The target is the putative catalytic core domain of a bacterial MazG NTP pyrophosphohydrolase: MPTTVSRWILKCHQAARKKGFWDKERNVGEALMLVVSELGEAIETHRTGAFGIGQKDTFEDEIADALIRLFDLCGGLGIDIEKQMEWKMAFNEKREVRHGKAY

The starting binder, and first lead, is a nanobody of 124 residues: QVQLQESGGGLVQPGGSLRLSCAASGFTSSLFYISWVRQAPGEGREWVSDISWNLGFTFYADSVKGRFTIARDNVKNTLYLLMDSLKSDDTAVYYCARARNPSPSGDVGAYAHWGQGTQVTVSS

The predicted pose of the binder on its target:
């Protein structure tokens, strides 16, 4: 059975293909800047107090938009982001243990 | 350097089955898509199916959904296309082709590397 993260990556990437976003080779820089744009929207919604699950243009909605874009990009580039996150979490834990500093 | 070599083509009757193979070598990473693209006589190239090599996600053209299955063997670095319920419309040269990103397109320029092709003929 695929993991929950793997299922979301597939779902997001499949939706992007159906909308034609991958009909031509993607510019990765542009794709990343669109993620940054969603995070910019998230900052504004947080500042103005716009919150709510199941609602458009809320803090939760903008966070979801950023994640959907990142999952689509991972699917399109073949990145097993769950495995990379697992490695990174273990790496950060070891760094703190070894020298008392994580950063 | 990347090398792609198709095999397994042949003559088959309508309703029959065939398995194509694509031996792949020379990759520096597993972050790529590999596709089956076909070209019928006198026509442009038509995307059939692709797979994300690392993630194993598979996608199919509507014309082959439910009849064709793309698969990979990471140990042998081999791509397969299992074709069932073949029709005369499936007669074509079948190519395997590699791109960094998925591109459901037959455009030659969408892919960085192409195999030589293998002929599939569906005829009584």
């Amino acid at each position: 059975m695929p993991t929950t993260v793997s299922r979301w990556i597939l779902k997001c990437h499949q939706a992007a293909r159906k909308k034609g976003f991958w009909d031509k080779e993607r510019n990765v820089g542009e794709a990343l800047m669109l993620v940054v744009s969603e995070l910019g929207e998230a900052i504004e919604t947080h500042r103005t107090g716009a919150f709510g699950i199941g609602q458009k243009d809320t803090f939760e909605d903008e966070i979801a938009d950023a994640l959907i874009r990142l999952f689509d990009l991972c699917g399109g580039l073949g990145i097993d982001i769950e495995k990379q996150m697992e490695w990174k979490m273990a790496f950060n834990e070891k760094r703190e243990v070894r020298h008392g500093k994580a950063y | 350097q990347v090398q792609l070599q198709e095999s397994g083509g042949g003559l088959v009757q309508p309703g029959g089955s065939l398995r194509l193979s694509c031996a792949a070598s020379g990759f520096t990473s597993s972050l790529f898509y590999i596709s089956w693209v076909r070209q019928a006589p006198g026509e442009g190239r038509e995307w059939v199916s692709d797979i994300s090599w690392n993630l194993g996600f598979t996608f199919y053209a509507d014309s082959v959904k439910g009849r064709f299955t793309i698969a990979r063997d990471n140990v042998k670095n081999t791509l397969y296309l299992l074709m069932d319920s073949l029709k005369s419309d499936d007669t074509a040269v079948y190519y395997c082709a590699r791109a960094r990103n998925p591109s459901p397109s037959g455009d030659v320029g969408a892919y960085a590397h192409w195999g030589q092709g293998t002929q599939v003929t569906v005829s009584s």

The site comprises a target helix from Ser6 to Arg17, a loop from Trp22 to Arg26, and a helix end running into a loop from Cys74 to Asp80. Numbering is sequential along each chain and follows no antibody scheme. Every structure and every effect on binding comes from a predictive model's assessment of the interface, not from measurement.

## Proline at 55

The first mutant has proline in place of Leu55, a CDR2 residue resting against the target's Gly78, Ile79 and Asp80. It ranks far worse than the start. The model cannot place it reliably; proline probably distorts the loop while removing leucine's reach.

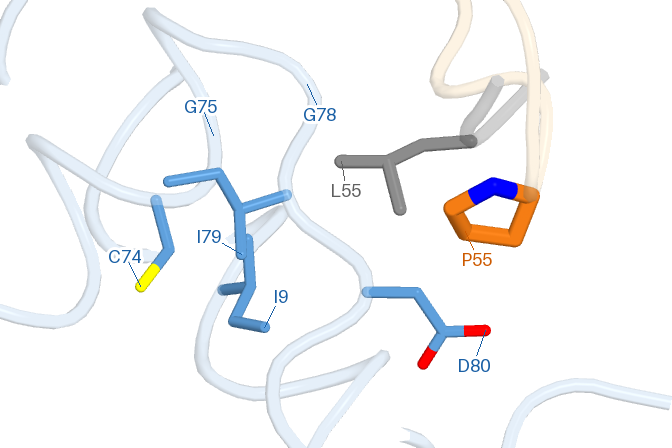
Proline (orange) in place of Leu55 (gray), with target residues including Gly78, Ile79 and Asp80 in blue. These views use one predicted model apiece and draw its polar contacts as dashes; the discussion ignores those that don't recur across predictions.

## Glutamate at 59

Glutamate takes the place of Phe59, whose ring extends from CDR2 to the target's Leu10, His13, Gln14 and Arg17. The substitution is predicted to weaken binding. No dependable pose emerges, suggesting that a negative charge near Arg17 cannot make up for the ring's packing.

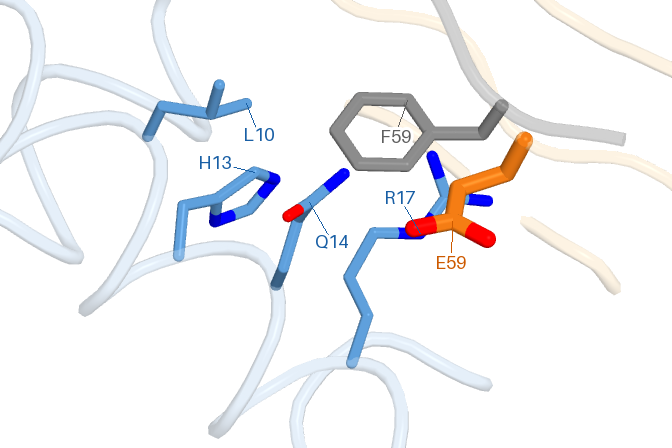
Glutamate in place of Phe59, beside target Leu10, His13, Gln14 and Arg17.

## Tyrosine at 59

Tyrosine in place of Phe59 adds a hydroxyl to the ring that lies on this same helix. By the model, the mutant is far less likely to bind. Its placement is uncertain, but the hydroxyl may find neither room nor a hydrogen-bond partner.

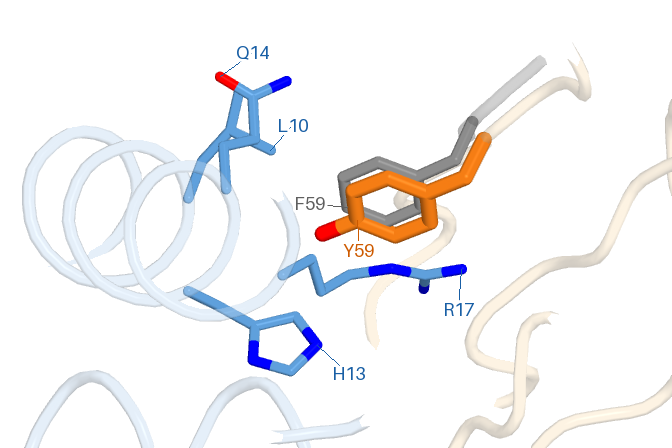
Tyrosine in place of Phe59, with target Leu10, His13, Gln14 and Arg17.

## Isoleucine at 55

Isoleucine in place of Leu55 shifts the branch point of the side chain touching target Gly78, Ile79 and Asp80. The mutant ranks about the same, so the lead is unchanged. Ile55 meets Gly78 and Asp80 but not Ile79, and the binder's Leu31 leaves Gly78. A similar aliphatic group apparently suffices.

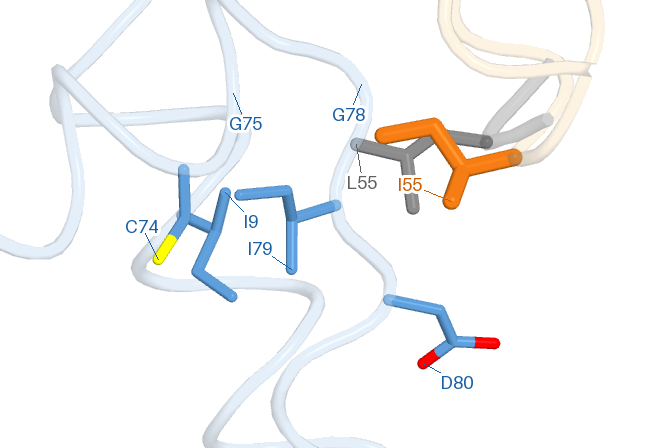
Isoleucine in place of Leu55, near target Gly78, Ile79 and Asp80.

## Serine at 50

This mutant carries serine in place of Asp50, the CDR2 residue that forms a salt bridge with target Arg17. The change is predicted to impair binding severely. The model settles on no clear complex, plausibly because short, neutral serine cannot supply the charge pairing.

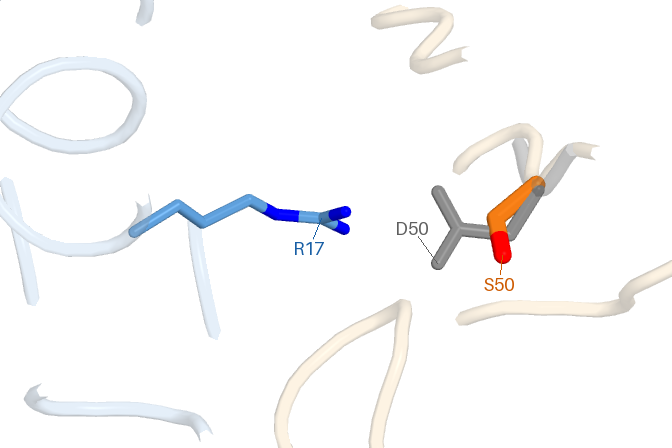
Serine in place of Asp50, overlaid on the earlier design's pose, with target Arg17.

## Tryptophan at 59

Tryptophan in place of Phe59 offers a larger ring to target Leu10, His13, Gln14 and Arg17. It ranks far worse than the current lead. Without a trustworthy pose, excess bulk against the helix is only a likely explanation.

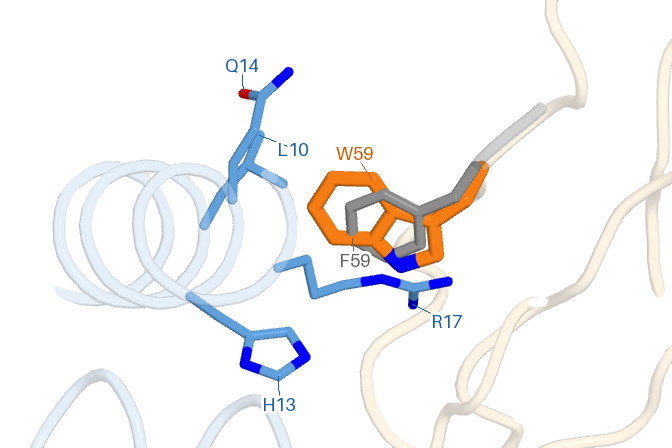
Tryptophan in place of Phe59, alongside target Leu10, His13, Gln14 and Arg17.

## Arginine at 33

In CDR1, arginine stands in place of Tyr33, which hydrogen-bonds to the backbone of target Gly75 and covers Gly76. The model finds this mutant less likely to bind. Its contacts are unresolved; a flexible, charged chain may fit the exposed glycine backbone less well than a flat ring.

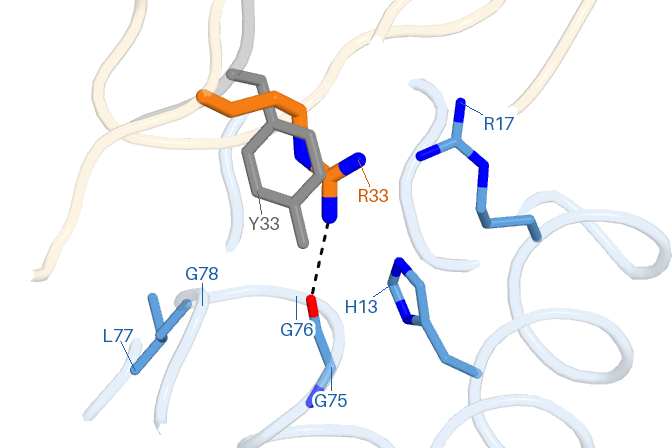
Arginine in place of Tyr33, near target His13, Arg17, Gly75 and Gly76.

## Isoleucine at 57

Isoleucine in place of Phe57 alters the CDR2 contact with target Ile9 and Leu10. The substitution is predicted to weaken binding greatly. No convincing arrangement is found, which suggests that this hydrophobic patch needs the ring's length and breadth.

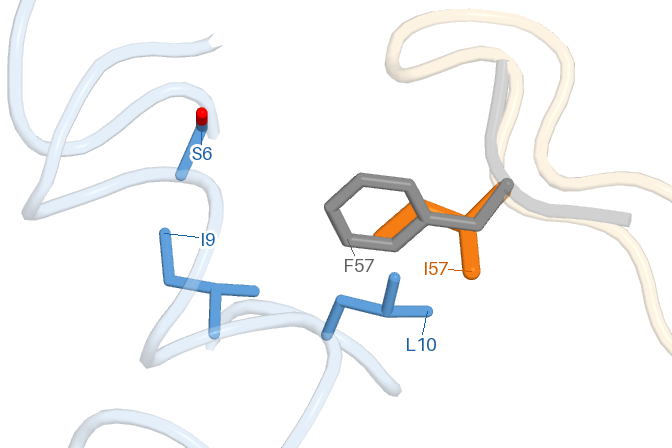
Isoleucine in place of Phe57, with target Ser6, Ile9 and Leu10.

## Threonine at 105

Threonine is put in place of Ser105, a CDR3 residue with no consistent target contact. The mutant ranks better and becomes the current lead. Thr105 hydrogen-bonds to the backbone of target Asp23, while the binder's Pro104 takes over from Pro102 against target Trp22 and Gly76. The branched side chain may favor a different seating of the loop.

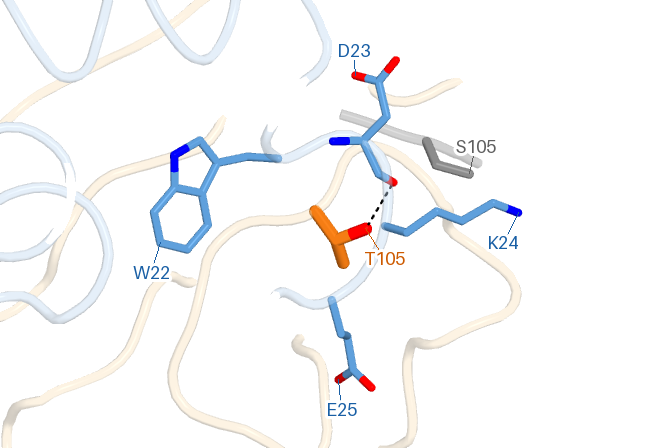
Threonine in place of Ser105, near target Trp22 to Glu25, with the old binder overlaid on the new pose.

## Histidine at 105

Histidine in place of Thr105 exchanges the residue bonded to target Asp23 for a polar ring. Predicted binding is essentially unchanged, and threonine stays. His105 lies against target Asp23, Lys24 and Glu25, so broader packing may offset the lost hydrogen bond.

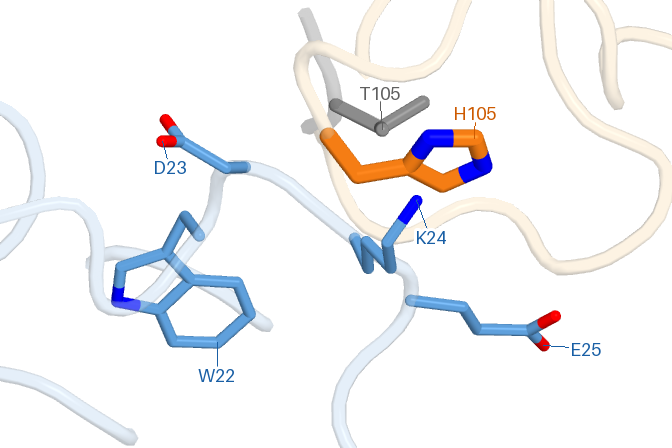
Histidine in place of Thr105, beside target Trp22 to Glu25.

## Alanine at 104

The next mutant has alanine in place of Pro104, which touches target Arg17, Trp22 and Gly76. It is more likely to bind, by the model, and is carried forward. Ala104 contacts target Glu25, and the binder's Gly106 gains a backbone-to-backbone hydrogen bond with Trp22, although Thr105 loses its bond to Asp23. Removing proline's constraint probably lets CDR3 align with the target loop.

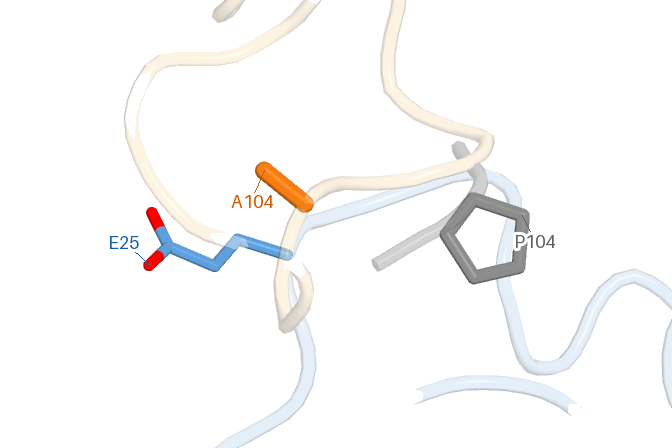
Alanine in place of Pro104, near target Glu25, with the old binder overlaid on the new pose.

## Asparagine at 107

Asparagine in place of Asp107 neutralizes a residue that leans on target Lys24 and hydrogen-bonds to the Glu25 backbone. This is predicted to impair binding, and aspartate is retained. Asn107 instead touches target Asp23 and bonds to its backbone, while the binder's Gly106 loses its link to Trp22. The charge may help hold the loops in register.

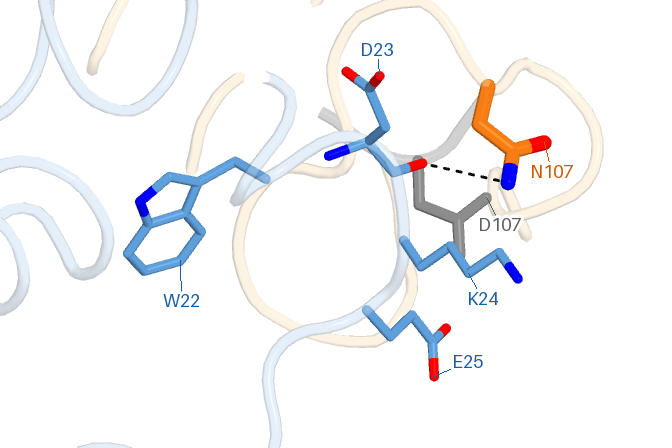
Asparagine in place of Asp107, with target Trp22 to Glu25.

## Lysine at 106

Lysine goes in place of Gly106, whose backbone pairs with that of target Trp22. The substitution is predicted to strengthen binding and joins the current lead. Lys106 keeps that bond and engages target Asp23 through a backbone hydrogen bond, packing and a salt bridge. The binder's Thr105 regains its Asp23 bond, and its Leu31 reaches target Ile79. Charge pairing and a less flexible backbone could both contribute.

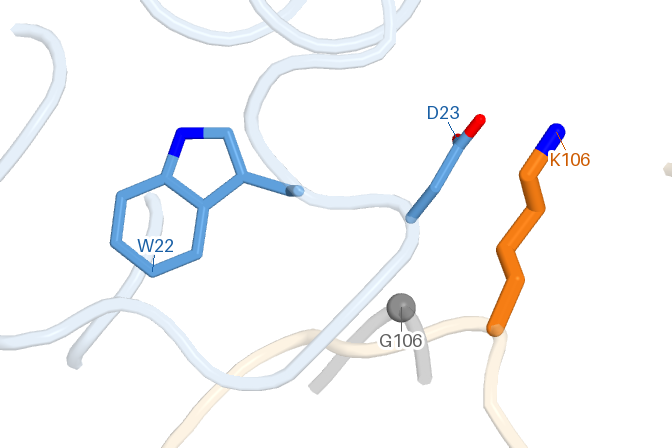
Lysine in place of Gly106, beside target Trp22 and Asp23.

## Arginine at 59

Arginine in place of Phe59 brings a positive charge to the contact with target Leu10, His13, Gln14 and Arg17. The mutant ranks far worse than the current lead. It cannot be positioned with confidence; lost ring packing and repulsion from Arg17 are plausible causes.

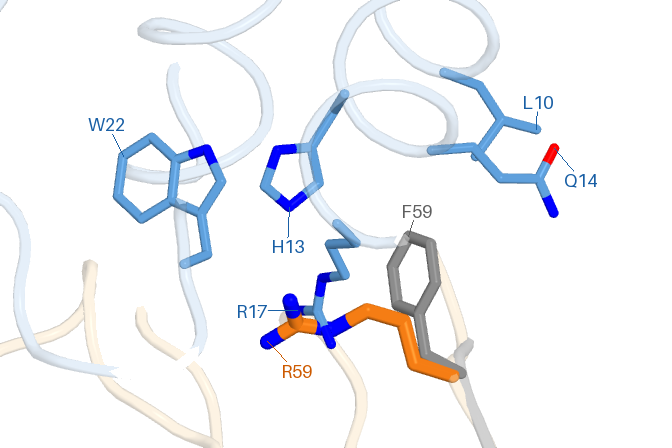
Arginine in place of Phe59, overlaid on the earlier design's pose, with target Leu10, His13, Gln14, Arg17 and Trp22.

## Histidine at 54

Here histidine sits in place of Asn54, which hydrogen-bonds from CDR2 to the backbone of target Gly78. By the model, binding becomes less likely. His54 makes no lasting contact, and the binder's Leu31 slips off Gly78. The ring probably cannot reproduce the amide's bonding geometry.

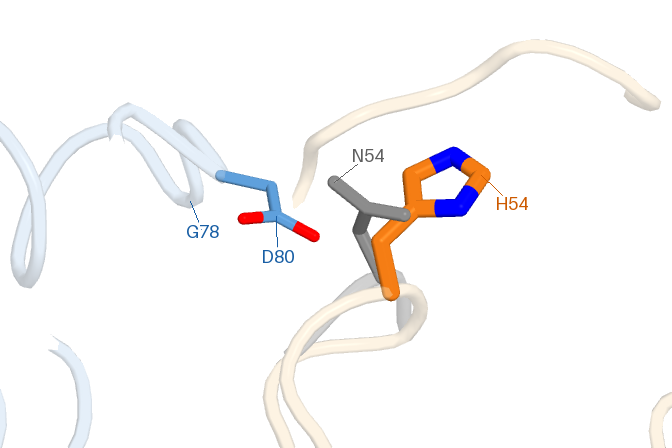
Histidine in place of Asn54, near target Gly78 and Asp80.

## Leucine at 59

Leucine in place of Phe59 sets an aliphatic group where the ring spans the target helix from Leu10 to Arg17. It is predicted to weaken binding sharply. Leu59 reaches only Arg17, and the binder's Leu31 loses target Gly78 and Ile79. New contacts form from binder Tyr33, Phe57 and Thr58 to target His13, Gly75 and Gln14, respectively, but apparently cannot replace the ring's fit.

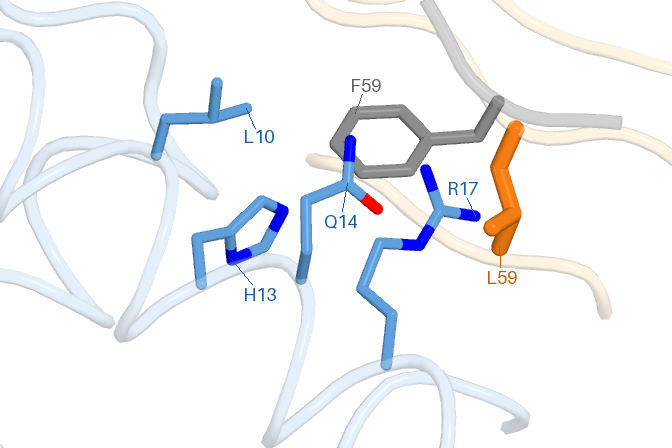
Leucine in place of Phe59, with target Leu10, His13, Gln14 and Arg17.

## The best-ranked design

The best design combines Ala104, Thr105 and Lys106: QVQLQESGGGLVQPGGSLRLSCAASGFTSSLFYISWVRQAPGEGREWVSDISWNLGFTFYADSVKGRFTIARDNVKNTLYLLMDSLKSDDTAVYYCARARNPSATKDVGAYAHWGQGTQVTVSS

It ranks far better than the start, with moderate confidence in its predicted interface. In this complex, the binder's Ala104 pairs with the backbone of target Gly76, while its Thr105, Lys106, Asp107 and Ala110 line the target loop from Trp22 to Glu25.

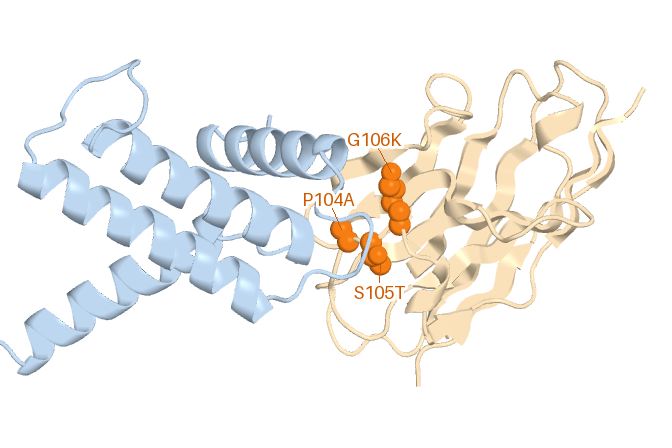
The final complex, with the target pale blue, the binder pale orange and side chains differing from the start as orange spheres.

## What the target favors

The predictions favor phenylalanine at binder positions 57 and 59 against the target's first helix, and aspartate at 50 opposite Arg17. Around target Gly75 to Asp80, they favor tyrosine at 33 and asparagine at 54 for backbone hydrogen bonds, with leucine or isoleucine at 55. In CDR3 they prefer alanine at 104, threonine at 105 (histidine ranks similarly where tried), lysine at 106 facing target Asp23, and aspartate at 107.

They disfavor proline at 55, arginine at 33, histidine at 54, isoleucine at 57 and loss of the negative charge at 50 or 107. Position 59 appears especially exacting, since charged, aliphatic and even other aromatic replacements all rank below phenylalanine.